Interviewer: Which surface of the target does the binder cover?

Designer: The target is a leucine-binding protein domain-containing protein from Neobacillus drentensis. The 63-residue minibinder covers an exposed strand edge, the neighboring helix and a largely nonpolar patch of sheet. All structures and binding outcomes here are computed, not measured.

Interviewer: The target sequence is MKPEVIYVPGYYEEVGKIVKQARELGIDVPIIGGDGWDSPKLVEIATAPYLMNTYFTNHYSVEDTNPVSQAFVEAYKKEYGQVPDAMAVLGYDAANVLIDAIKRANSVEPAKIREALAATKDYPAISGATTINETHDAVKSAVIIEMKDGKQAFKATVKP

The binder starts as SKFDKLPNSVFIFLISRDDDDDDDDNIKIVYYPGKKPTEESKRQFRRNLKLIKAMVDVVLDSQ

Folding the sequences together gives this model.
């Protein structure tokens, strides 16, 4: 049986070495990973030609075609003069999920706010539609980023 | 095979989609001979399995 995709978990330093070595061996199938790939050091280690046909997930991309994400990127650039990073997006989303829950509770009582927060479903957050599940965790859509010419490019959004 | 020559410093997962039209869970995981993932890496893979499958579908459909 021949593999069609290689999944390499972990961080850019080991991942970069593995991807480079795979390509040197003539392995040209897609190589995919997670958010530990997200570093300029990935390109420094593997170099751009070896990162052809590679993809990783993240929570946010400034190139996301989602209208909610685009509106946020434009507003953030206007106020701060630079594009937001993932931490800025996640912080903004966390605050607004909480504010939305407070509005739905229409109360300052902590128990009513907790109940409204736990009922969060498909809140249109910048980092993806967000639902608070039964264990009180935020469940979000993810983005797939493709490496093109040593640069990150938005590929797709994956819904939970 | 050339896959056997990949470095063994981390555990990696070799994935293939089955052509079985009756099965929505159509990916098959192949480990390298002589490499055994840790229980932790297996748990992390299982935890992310829906996302990994979605990535595989997006990527292979666009090849």

Is K2E, I15N and V59L together likely to hurt the interaction?

Designer: Yes, it likely hurts badly. Binder I15 pairs its backbone with target E4 and V5, whereas polar N15 only grazes E4, and the binder's F13 loses its backbone bond to target Y7. E2 also gives up a hydrogen bond to target G26. Disrupted strand pairing is a plausible cause, and the parent sequence stays.

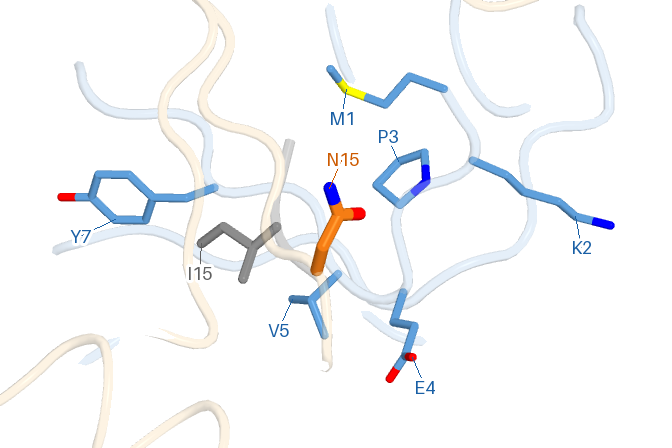
I15N near target E4, V5 and Y7, with the old side chain gray, the new one orange and target residues blue. In every panel, a dashed line is a polar contact in that particular model; the description keeps to bonds found in a majority of the models.

Interviewer: Is K2V, P7E and I15L bad news for binding?

Designer: Neither good nor bad, by prediction, so nothing carries forward. L15 preserves the strand pairing and leans on target Y7 instead of V5. V2 loses the bond to target G26, while E7 gains a backbone bond to target Q21.

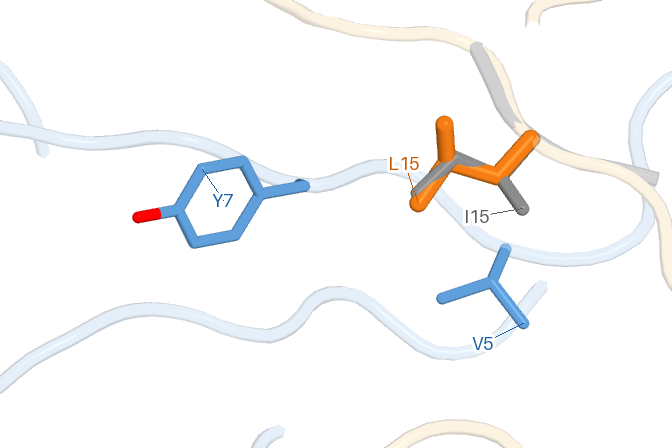
I15L beside target V5 and Y7.

Interviewer: How would you classify K2I, I12M and V56W?

Designer: Affinity-reducing in the model. M12 and W56 reach more of the target, but I2 drops the G26 bond, and binder S16 and L60 both leave target E4. Tryptophan may crowd the helix against the strand edge.

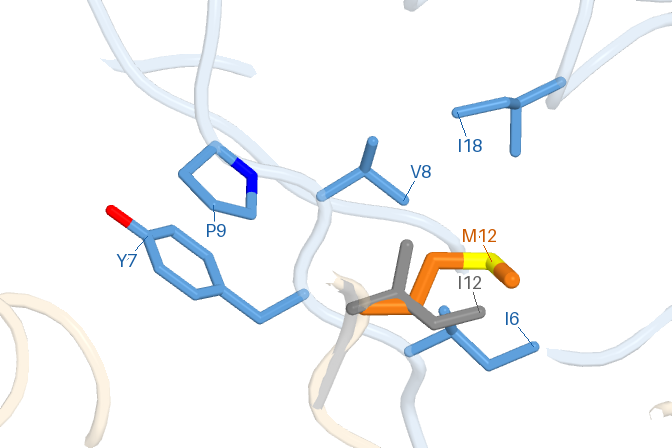
I12M beside target I6, V8 and I18.

Interviewer: Should F3Y, I12V and V58I weaken the interaction?

Designer: No, it probably stays the same. Y3 keeps the old ring's contacts with target P3, I6 and I27. The shorter V12 loses target I18, while the longer I58 adds target A156. The parent sequence stands.

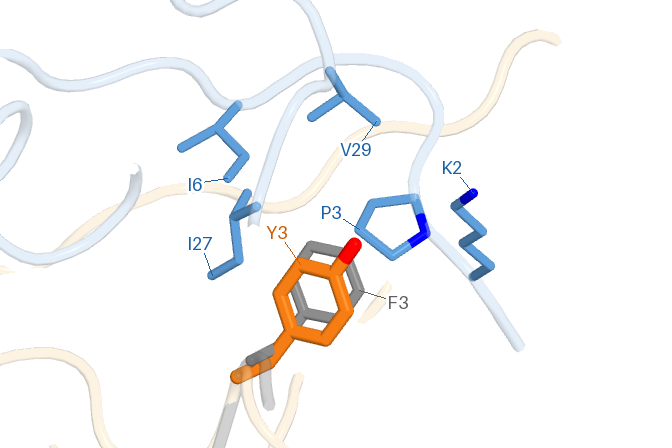
F3Y beside target P3, I6 and I27.

Interviewer: Are V10I, I15V and M55I bad news?

Designer: The prediction is neither good nor bad, and they are not kept. All remain hydrophobic, and V15 holds the strand pairing. In the binder's helix, I55 gives up target Y55 and F56 but retains I32, T57 and I144, so methionine's reach seems dispensable.

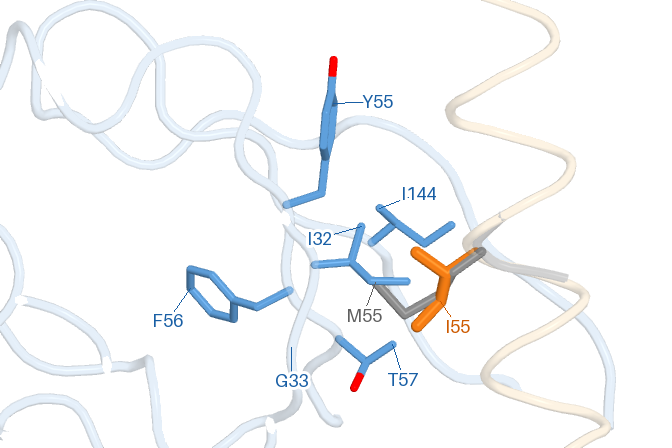
M55I near target I32, T57 and I144.

Interviewer: Where do you place I52G, L60E and Q63G?

Designer: Strongly affinity-reducing by prediction, with no reliable bound arrangement. In the parent sequence, I52 rests on target Y7, L60 on E4 and V5, and Q63 hydrogen-bonds to N53 and Y55. Glycines remove side chains and can loosen a helix, and glutamate might repel target E4.

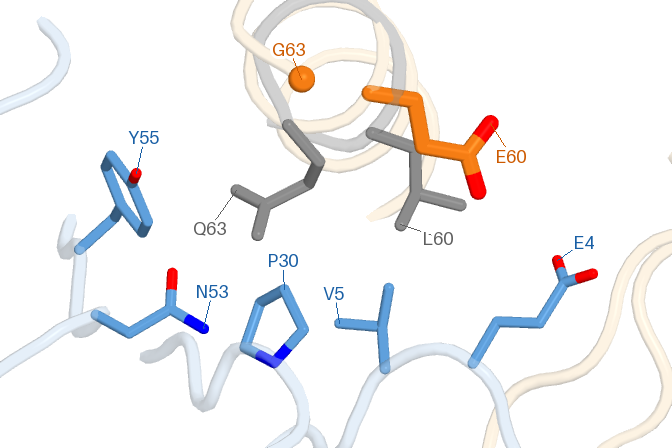
L60E and Q63G near target E4, V5, N53 and Y55.

Interviewer: Would F13Y, V30A and L60F hurt?

Designer: No, binding probably stays level, so the parent sequence remains. Y13 still lies on target Y7 and P9, A30 on M1, and F60 on E4 and V5. Small packing gains elsewhere may offset the hydrogen bonds lost by binder S16 and Q63.

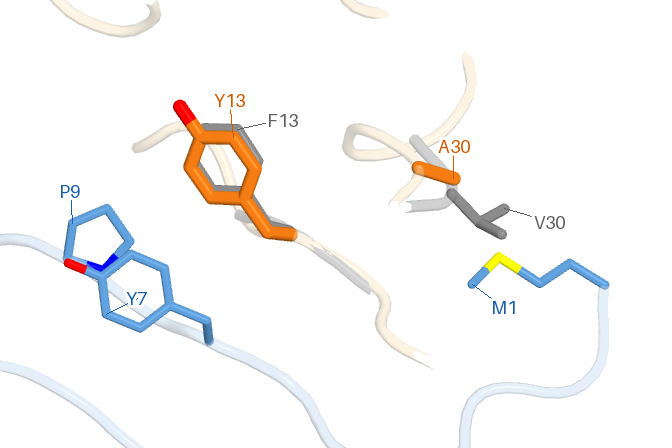
F13Y and V30A with target M1, Y7 and P9.

Interviewer: Is F3Y with V10D and S16R bad news?

Designer: No, it is predicted to be good news, and becomes the parent sequence. Where S16 bonded to target E4, R16 lies along M1 and E4 and bonds to the backbone of target K2. A long, positive side chain plausibly suits that acidic neighbor. Y3 loses target I6, and D10 leaves E14 and I18, so arginine is the likeliest contributor, though it is not tested alone.

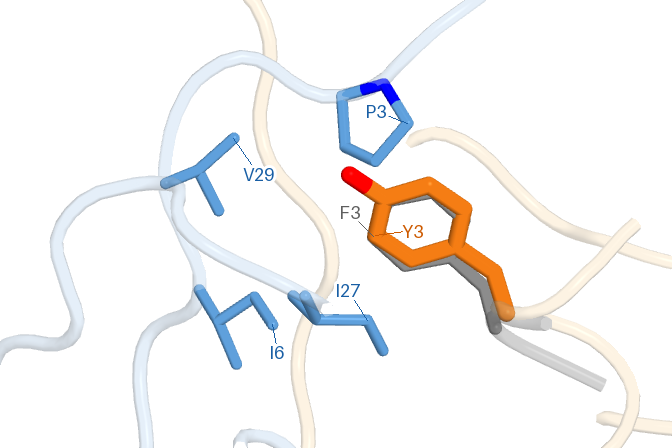
F3Y near target P3, I6 and I27.

Interviewer: How do you classify F13E, I52W and M55Y?

Designer: Sharply affinity-reducing, as modelled. E13 loses both the packing and the backbone bond that phenylalanine had with target Y7. Binder Y55 gains hydrogen bonds and W52 still meets target Y7, but the binder shifts and its K2 detaches. The larger rings may not fit the original seating.

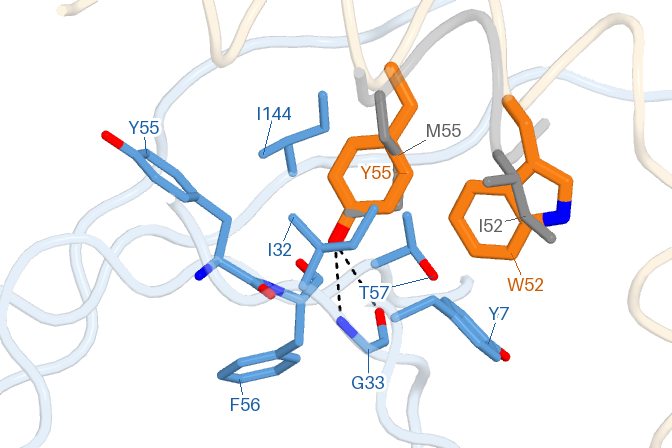
M55Y and I52W near target Y7, I32, T57 and I144.

Interviewer: Are R16F, R17A and Y32H likely to hurt?

Designer: Yes, they likely do. F16 covers target M1, K2 and P3 but lacks arginine's hydrogen bond, and A17 touches target E4 without the former backbone bond. Removing positive charge near E4 may also matter. Binder position 32 has no stable contact either way.

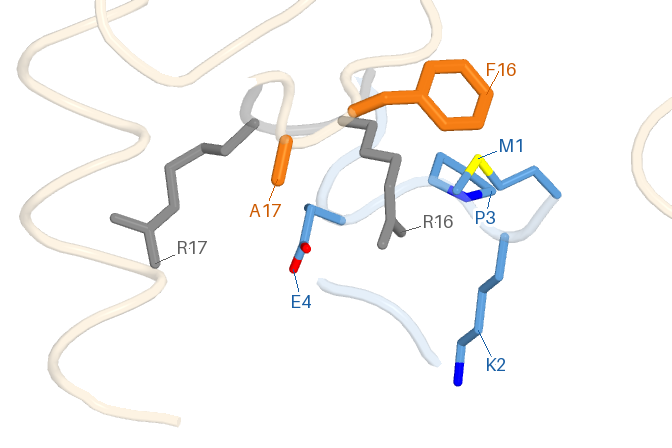
R16F and R17A beside target M1, K2, P3 and E4.

Interviewer: Is S9D, F11P and M55I bad news?

Designer: Neither good nor bad in the prediction, and it is set aside. I55 again holds target I32, T57 and I144, and binder position 9 had little contact to lose. P11 abandons phenylalanine's packing on target E14 and I18, and the contacts don't explain why that is tolerated.

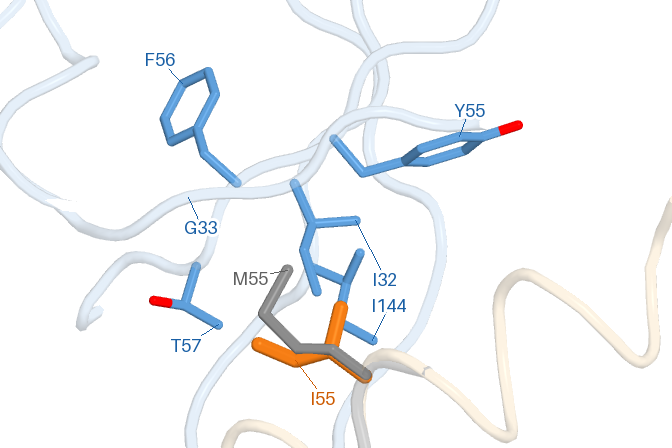
M55I near target I32, T57 and I144.

Interviewer: Which class fits K2T, K5W and V56W?

Designer: Predicted affinity-reducing. K5 touched only target L25, while W5 spreads from I18 to I27, but binder L6 loses its hold on A22, L25 and I27. Tryptophan seems to displace a neighbor. T2 also lacks the bond to target G26, and W56 again adds bulk by target V5.

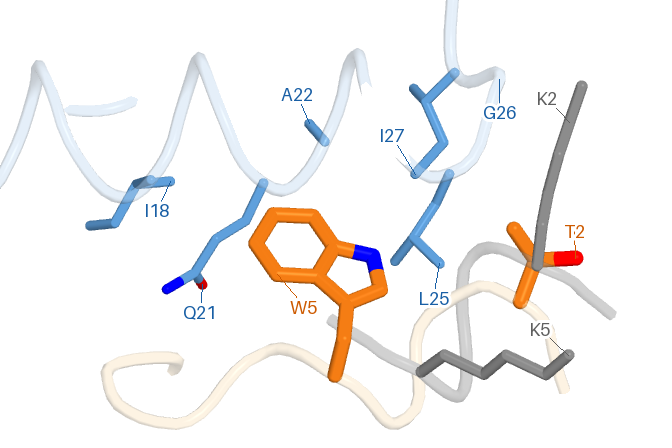
K5W and K2T near target I18, L25, G26 and I27.

Interviewer: Should Y3R, L6H and I15L harm the interaction?

Designer: Yes, that is the expectation. R3 leaves target P3 and I27, H6 moves from the A22, L25 and I27 patch to target Y11, and binder K2 lets go. L15 keeps its contacts, which points to the polar replacements in the binder's opening loop.

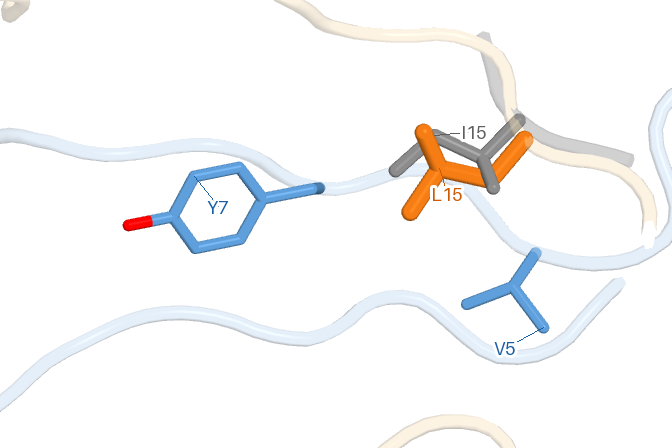
I15L beside target V5 and Y7.

Interviewer: Are Y3D, I52L and Q63I bad news?

Designer: Yes, very bad news by prediction. D3 loses the ring's grip on target P3 and I27, and I63 cannot make glutamine's bonds to target N53 and Y55. L52 stays on target Y7, though binder F45 slips off it. Both ends of the binder appear less anchored.

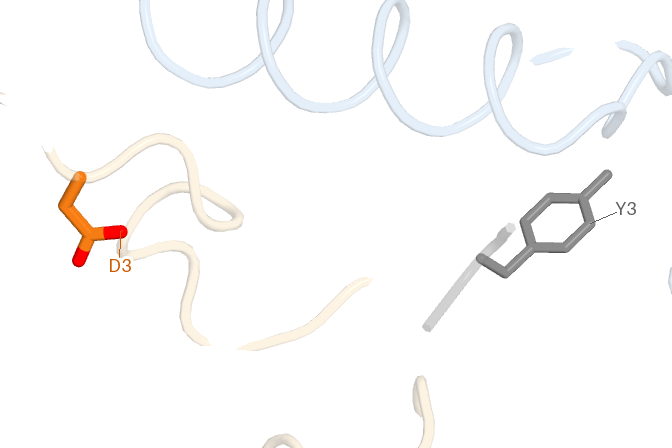
Y3D with the old binder laid onto the new pose, and no target residue close enough to draw.

Interviewer: How would you classify I15L, K50R and M55V?

Designer: Affinity-enhancing in the model, so this becomes the parent sequence. L15 keeps the strand pairing and touches both target V5 and Y7. V55 retains only target I32 and I144, while R50 brushes target P160 and binder L51 now packs against it. A smaller residue at 55 may let the helix settle differently, but no single mutation can take the credit.

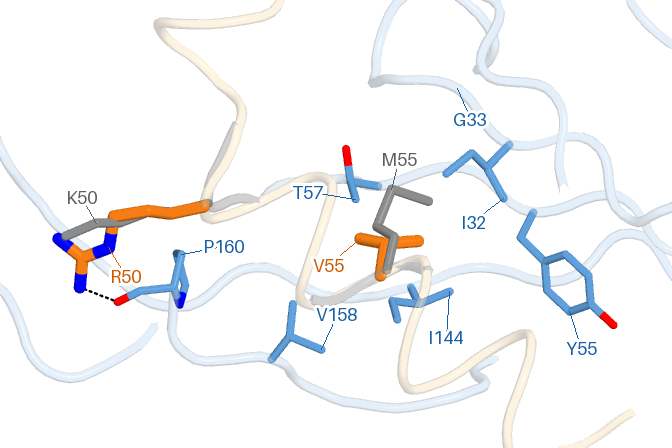
M55V and K50R near target I32, I144 and P160.

Interviewer: Would L6V, V30Y and L60M hurt?

Designer: Yes, they likely hurt. V6 reaches target A22 but no longer L25 or I27, suggesting it is too short. Y30 loses target P3, M60 trades target P30 for V5, and binder L51 leaves target P160.

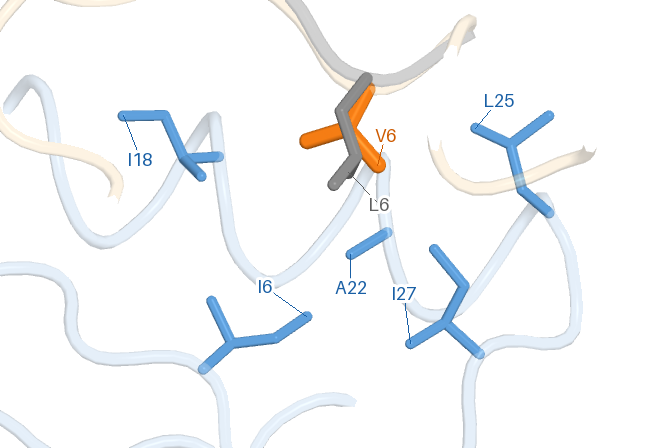
L6V near target A22, L25 and I27.

Interviewer: Is Y3E, F45L and L60M bad news?

Designer: Yes, the predicted loss is large. E3 touches target P3 but loses I27, putting charge on a nonpolar patch. L45 still meets target Y7, though without an aromatic ring. M60 again leaves target P30, and binder F11 and L51 lose target I18 and P160.

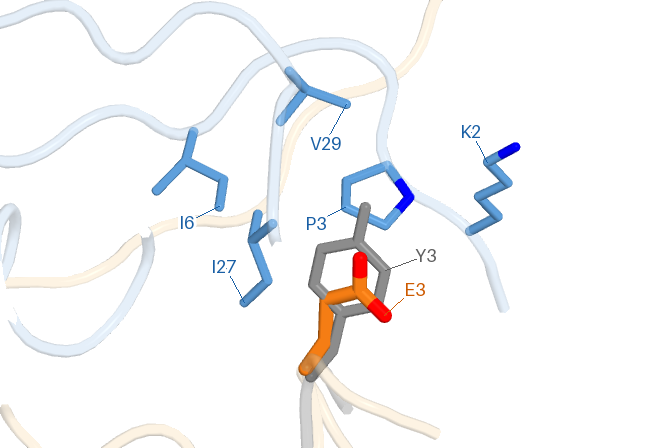
Y3E near target P3, I6 and I27.

Interviewer: Which design comes out best overall?

Designer: The one carrying F3Y, V10D, I15L, S16R, K50R and M55V, which has a confidently modelled interface and is predicted to bind better than the start.

Its sequence is SKYDKLPNSDFIFLLRRDDDDDDDDNIKIVYYPGKKPTEESKRQFRRNLRLIKAVVDVVLDSQ

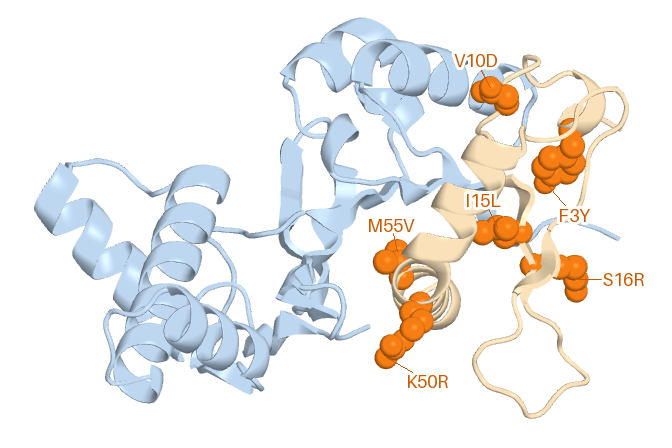
The final complex, with the target pale blue, the binder pale orange and side chains that differ from the start as orange spheres.

Interviewer: What does this target want from a binder?

Designer: The predictions favor a strand paired with target E4, V5 and Y7, with an aromatic at binder 13, a branched hydrophobe at 15 and arginine at 16. The opening loop does best with an aromatic at 3 and leucine at 6, covering target P3, A22, L25 and I27. The helix favors modest hydrophobes at 52, 55 and 56, followed by Q63 bonding to target N53 and Y55.

Since the mutations come in groups, the cautions are inferences. The predictions argue against charge at binder 3 or 13, polar residues at 6 or 15, bulky rings at 5, 52, 55 or 56, and stripping the side chains from 52 and 63.